Scientist: The target is a bacterial NifU family protein, possibly just one domain of it, and the binder is a nanobody.

Target: MSNVETTTDLDLELSQKVTKLLDMFRPIFQSEGGDAQLISLKEGIATVSMGGGCEGCGGSLSAMEGGVRRTLLEKVEGLREVVIVS

Starting design: QVQLQESGGGLVQPGGSLRLSCAASGRIEGTYDMSWFRQAPGKEREFVAVALSEGGISFYADSVQGRFTVSRDDAKNTVYLQMNSLKPEDTAVYYCAILLRGGNKPAYKYWGQGTQVTVSS

Structure prediction before any mutation:
């Protein structure tokens, strides 16, 4: 097996696990006018979008960011970092 | 028709503990999450914690992480919020709410009447 294929397989595996967890959170974010989507995952660093463009209702969404980061890092072995973007 | 009733609120000193309960009456069809929100006078309602329907997964607002624990007893249709190391800024009316996961548009459909928590010396 090549080193490139193994590295690619790891990022794909992490992406699938992160997406599964985000799917569990998504209805909660949508109820607050937001969403939860994996934008990219590279070298164990996941970039996640939680914004939905709802002005004035982002207070509850921002309160959830830490919880999302912590849960992803705790539940997805091998994940190195979570970056949350609006 | 589902009704939610919170209990366990009260007055407590800083550093103290309270345990809130919220029992649902009636049958809730489908998959649902049970959440806690709170609202202090003059402020927007804010998320506190959620017990997801699957996986035993719970998550919390940053302001309560490490101090509050949410749990649910599906046999009793009840959600609990254990609140430890309470601070004056935790003073609020606490609401439980149920998010229905089915359908095209998930929404918090059922809300309780709230229970007052006051943390003051």

How does the nanobody sit?

Colleague: Both the structures and the effect of each swap are computed predictions, not measurements. Numbering is sequential along each chain, without an antibody scheme.

The nanobody lies against a mostly helical surface. Its CDR2 residues V50, L52, I57 and F59 cover a hydrophobic patch formed by target M24, F25, I28, M64 and G67. From CDR3, L99, R101, P106 and Y108 meet the target between M24 and S31. The framework joins in, with F47 on target M64, and D62 and Q65 making polar links to target R70.

Scientist: What happens with L52V in CDR2?

Colleague: Predicted binding is about the same. Leucine touches target M24 and F25, whereas the shorter valine reaches only M24. Binder I57 picks up F25, which may compensate. The starting sequence remains the working design.

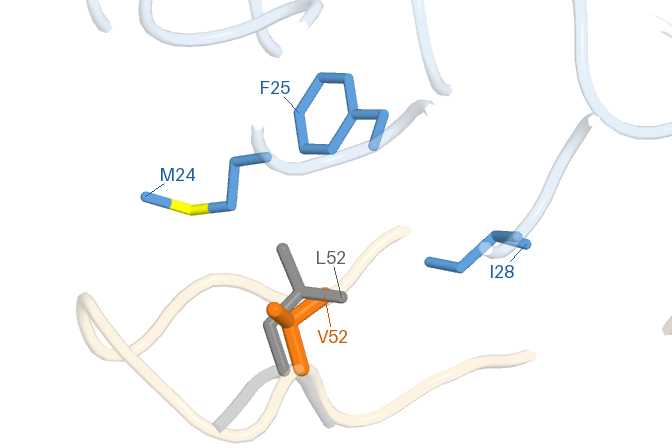
L52V beside target M24, F25 and I28, with the old side chain gray, the new one orange and target residues blue. The close-ups each come from a single predicted structure, whose polar contacts are dashed; some don't hold up in repeat predictions, and the text doesn't count them.

Scientist: And V50I, in the same loop?

Colleague: This variant is predicted to bind no better or worse, so V50 stays. Either side chain rests on target I28, and the extra carbon finds no new partner. Elsewhere, binder D62 loses a backbone hydrogen bond to target A63, and binder L99 leaves target P27, at no evident net cost.

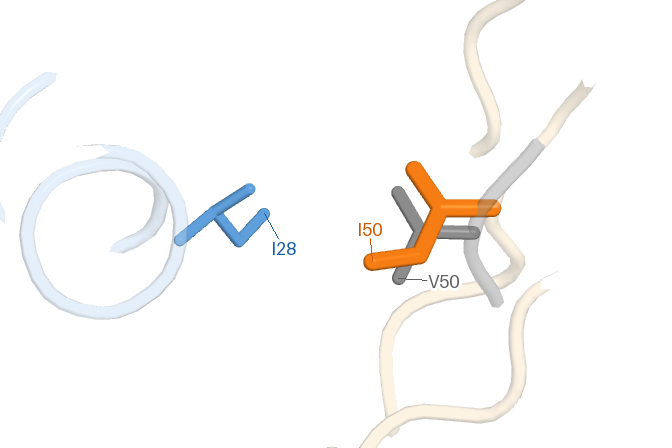
V50I beside target I28.

Scientist: What about E54I in CDR2 together with G103A in CDR3?

Colleague: The pair is predicted to bind better and enters the working design. Glutamate only grazes target M24, while isoleucine settles against it, a plausible gain since methionine offers a nonpolar surface. Neither glycine nor alanine at 103 holds a steady contact. Binder I57 also gains target F25 and binder P106 gains target Q30, while binder L99 loses target I28. Because the swaps come together, neither can be given the credit alone.

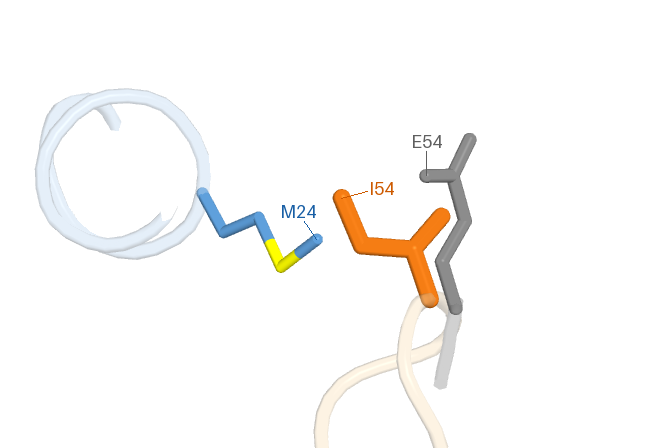
E54I beside target M24.

Scientist: Suppose I54 and I57 both become histidine, as I54H and I57H?

Colleague: That variant is predicted to bind worse, and both isoleucines stay. H54 hardly reaches target M24, and H57 lies on M24 where isoleucine lay on target F25. Binder F59 trades target I28 for F29 and V68, and binder Y60 loses a backbone hydrogen bond to target R70. The more polar rings may suit this greasy patch poorly, though their separate effects are unknown.

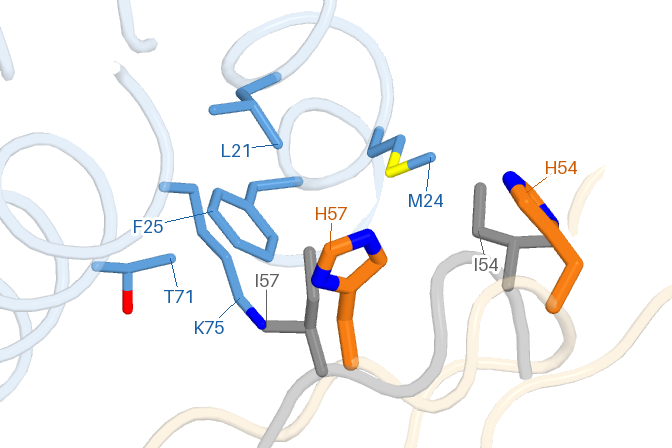
I54H and I57H among target L21, M24, F25, T71 and K75.

Scientist: How does L52P fare?

Colleague: Worse, by prediction, so it is dropped. In the working design, leucine sits against target F25 and I28, but proline keeps no steady contact. Its neighbors suffer too: binder I54, I57 and F59 lose target M24, F25 and I28, respectively, despite some new contacts elsewhere. Proline restricts the backbone and lacks an amide hydrogen, so it may reshape CDR2 as well as shorten its reach.

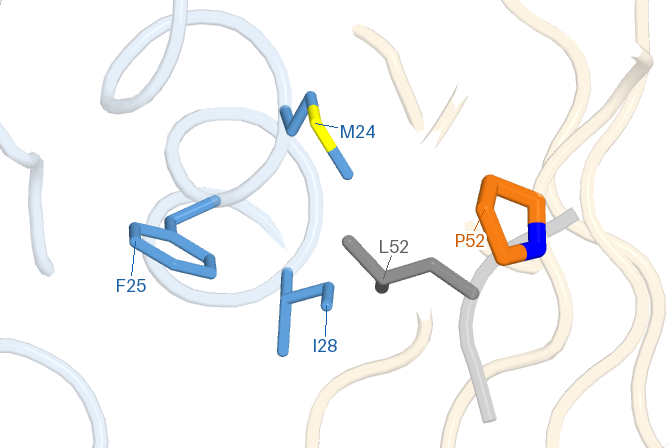
L52P beside target M24, F25 and I28.

Scientist: F59Y adds just a hydroxyl. What does that do?

Colleague: The tyrosine variant is predicted to bind worse, and F59 is retained. Phenylalanine lies among target F25, I28, M64 and G67. Tyrosine gives up I28 but adds F29, V68 and a hydrogen bond to the M64 backbone, so the contacts alone don't explain the result. Perhaps that bond fails to repay the cost of taking a hydroxyl out of water and into a nonpolar pocket.

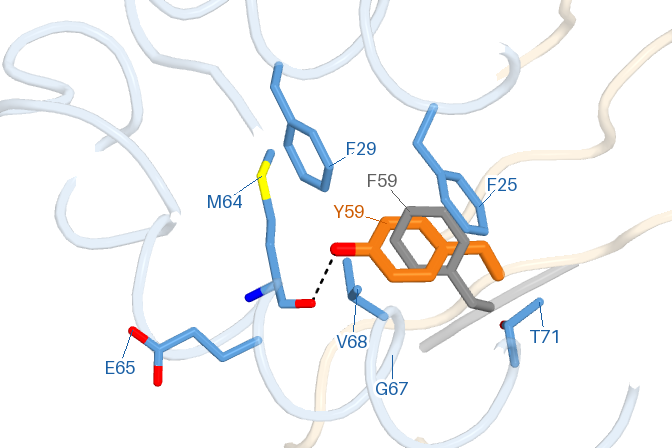
F59Y among target residues including F25, F29, M64, G67 and V68.

Scientist: Over in CDR3, what about Y108Q?

Colleague: It is predicted to bind better and joins the working design. Tyrosine leans on target S31, while glutamine has no stable partner. Elsewhere, binder D33 gains target I28, binder F37 gains target E32 and binder F59 gains target V68. Meanwhile binder L52 and F59 lose I28, and binder P106 loses target P27. Removing the bulky ring may let the nanobody seat itself differently, but the contacts give no clear cause.

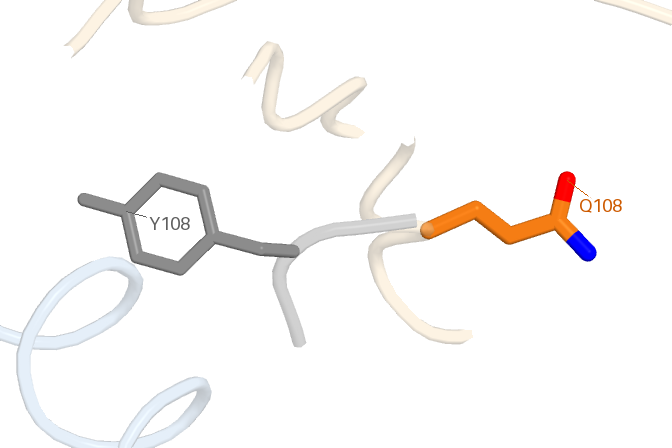
Y108Q, with the old binder laid onto the new pose and no target residue close enough to draw.

Scientist: What if CDR2 takes the swap I57W?

Colleague: The prediction is that it binds worse, so I57 stays. Isoleucine, which shifts between target F25 and M24 across these models, is on M24 here. Tryptophan instead meets target L21, T71 and K75. The large ring seems to find room away from the central patch, and touching more residues there doesn't make a better fit.

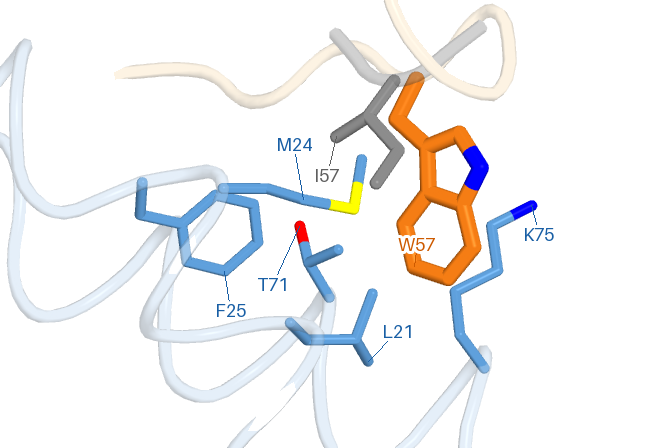
I57W among target L21, M24, F25, T71 and K75.

Scientist: And L52R combined with I57V?

Colleague: This variant is predicted to bind far worse and is set aside. Arginine keeps leucine's contact with target F25, adds target M24 and hydrogen-bonds to its backbone. Valine retains isoleucine's M24 contact and adds F25. However, binder I54 loses M24 and binder F47 loses target A63. Placing a charge against a hydrophobic patch is a plausible cost, but the smaller side chain at 57 could share the blame.

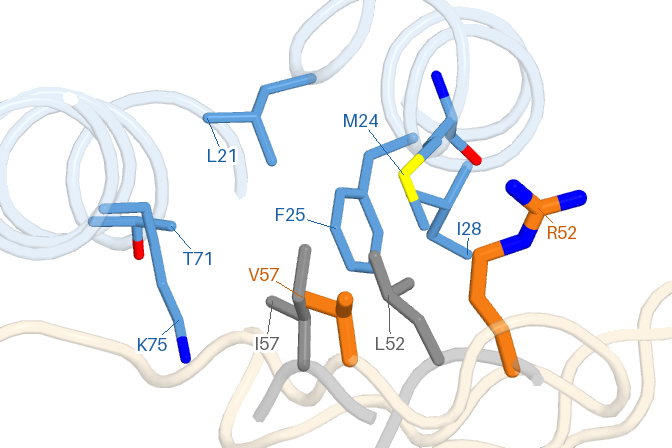
L52R and I57V among target residues including M24, F25 and I28.

Scientist: R101D reverses a charge in CDR3. What is the result?

Colleague: Aspartate is predicted to bind worse, so R101 remains. Arginine hydrogen-bonds to the backbone of target M24 and rests on target P27. Aspartate does neither, and binder D33 also comes off target I28. Arginine's long chain can lie along a proline while its tip donates a hydrogen bond to a carbonyl. A short acid offers neither that reach nor a donor.

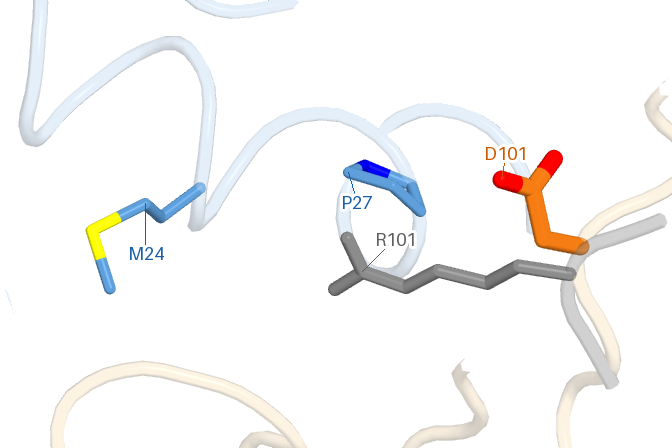
R101D beside target M24 and P27.

Scientist: What does E29D do in the binder's CDR1?

Colleague: Predicted binding is essentially unchanged, as is the working design. Neither acid makes a lasting contact with the target, so shortening the side chain while keeping its charge probably goes unnoticed at the interface.

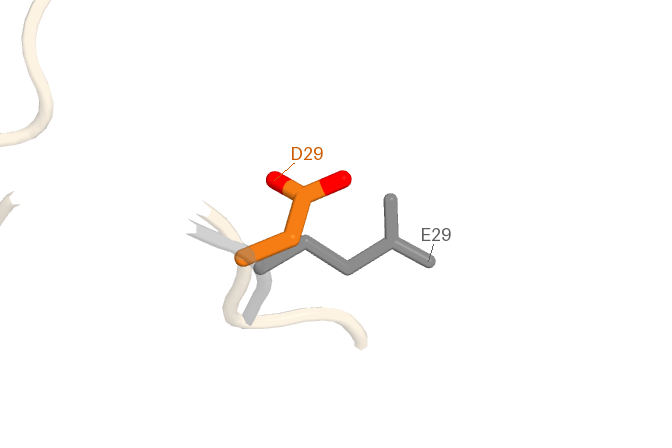
E29D, with no target residue close enough to draw.

Scientist: How about L52M in CDR2?

Colleague: With methionine the nanobody is predicted to bind better, and the swap is carried forward. By now leucine touches only target F25, whereas methionine spans target M24, F25 and I28, although binder V50 loses I28. An unbranched, flexible, nonpolar side chain can probably mold itself to this patch more closely than leucine or valine.

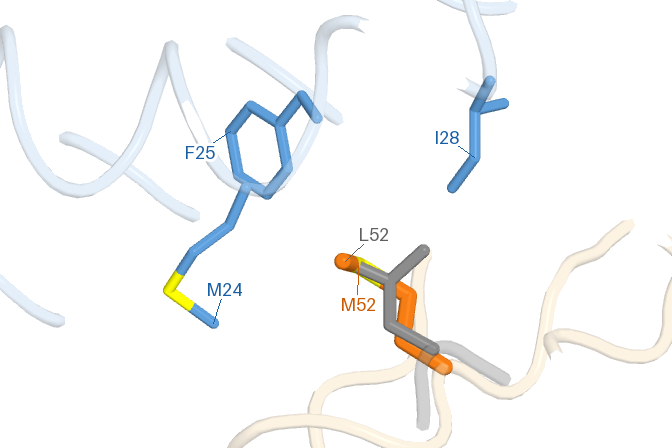
L52M beside target M24, F25 and I28.

Scientist: From there, what about M52W with I54L?

Colleague: Together they are predicted to bind far worse, and the working design keeps M52 and I54. Tryptophan holds target F25 and I28 but loses M24, while leucine touches M24 just as isoleucine does. Farther away, binder A61 leaves target A63 and binder L99 leaves target S31. The rigid ring may disturb the seating, but this variant alone cannot separate the swaps.

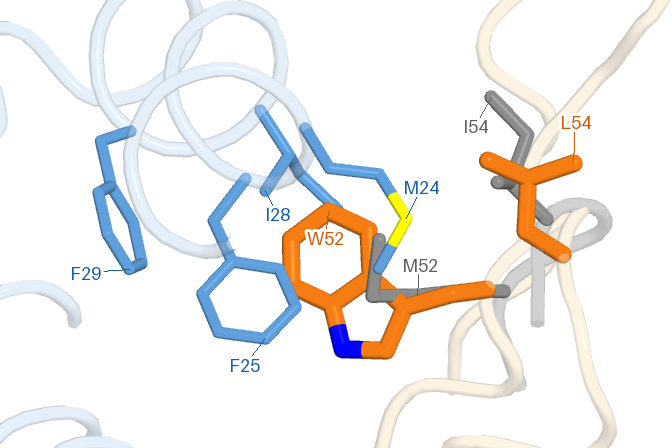
M52W and I54L among target M24, F25, I28 and F29.

Scientist: What comes of F59N?

Colleague: It is predicted to bind far worse and is not kept. Phenylalanine nestles among target F25, M64, G67 and V68. With asparagine the prediction cannot place the nanobody reliably, so there are no new contacts to describe. A small polar amide would presumably leave that nonpolar pocket underfilled.

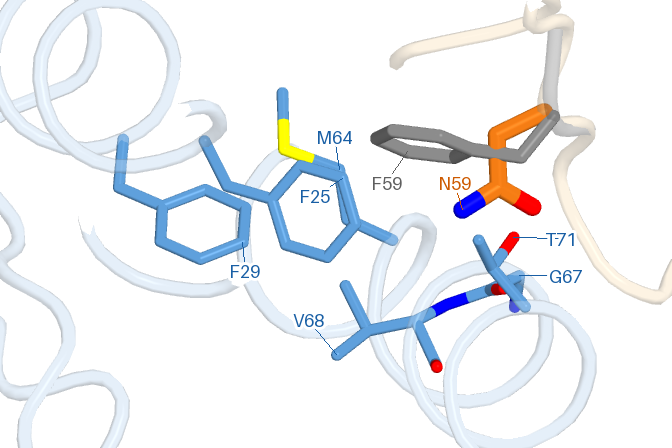
F59N, with the variant laid onto the earlier design's pose, among target residues including F25, M64, G67 and V68.

Scientist: And I57Q?

Colleague: Glutamine is predicted to bind worse, so I57 stays. Both side chains touch target F25, and glutamine also reaches target K75. No lost contact accounts for the drop, though an amide may be a poorer neighbor for an aromatic ring than isoleucine's hydrocarbon.

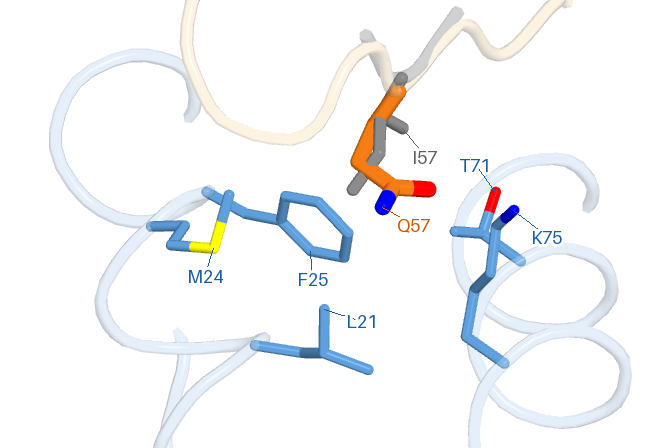
I57Q among target L21, M24, F25, T71 and K75.

Scientist: What does I54L do by itself?

Colleague: It is predicted to bind about equally well, and I54 is retained. Both isomers lie against target M24, so their branching seems unimportant here. This points to M52W as the main cause of the large predicted loss when those swaps are paired.

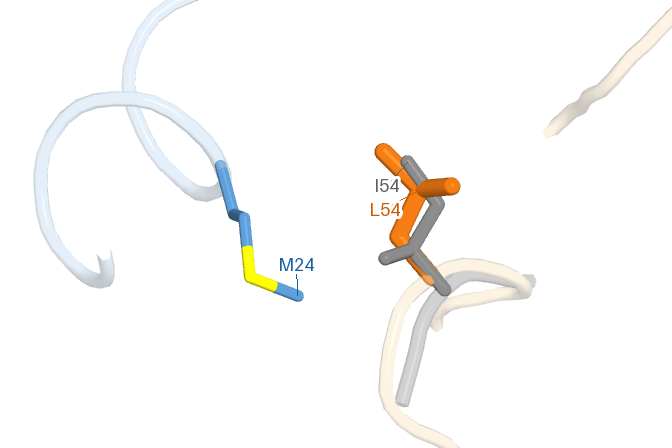
I54L beside target M24.

Scientist: Which design comes out best overall?

Colleague: The one carrying L52M, E54I, G103A and Y108Q. It is predicted to bind far better than the start, and its interface is modelled with confidence.

Final design: QVQLQESGGGLVQPGGSLRLSCAASGRIEGTYDMSWFRQAPGKEREFVAVAMSIGGISFYADSVQGRFTVSRDDAKNTVYLQMNSLKPEDTAVYYCAILLRGANKPAQKYWGQGTQVTVSS

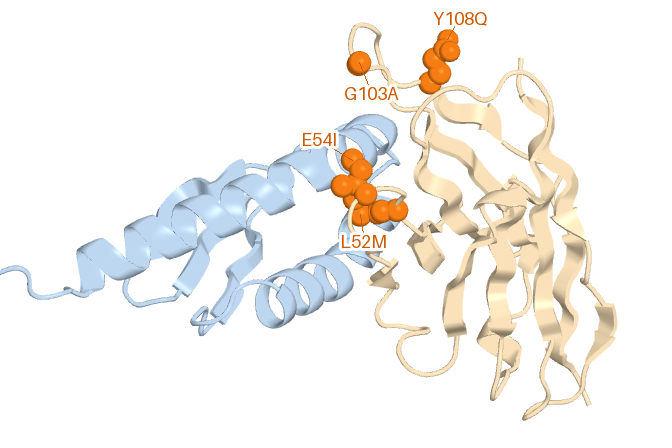
The whole final complex, with the target pale blue, the binder pale orange and side chains that differ from the start as orange spheres.

Scientist: So what does this target want from a binder?

Colleague: The predictions favor well-fitted nonpolar side chains from CDR2. Binder 59 does best as phenylalanine, among target F25, M64, G67 and V68. Binder 52 does best as flexible methionine, across target M24, F25 and I28. Isoleucine or leucine suits 54, against target M24, and isoleucine suits 57, against target F25.

Around that core, they favor arginine over aspartate at binder 101, reaching the target's M24 backbone, and glutamine over tyrosine at 108. The final model also has binder F47 on target M64, binder L99 on target P27 and I28, and salt bridges from binder D62 to target R70 and binder K109 to target E32, though no swap tests these.

They disfavor proline at 52, tryptophan at 57 and probably 52, and polar or charged groups in the hydrophobic patch, even a single hydroxyl at 59. An extra contact or hydrogen bond is no guarantee of better predicted binding when the side chain's size or polarity fits poorly.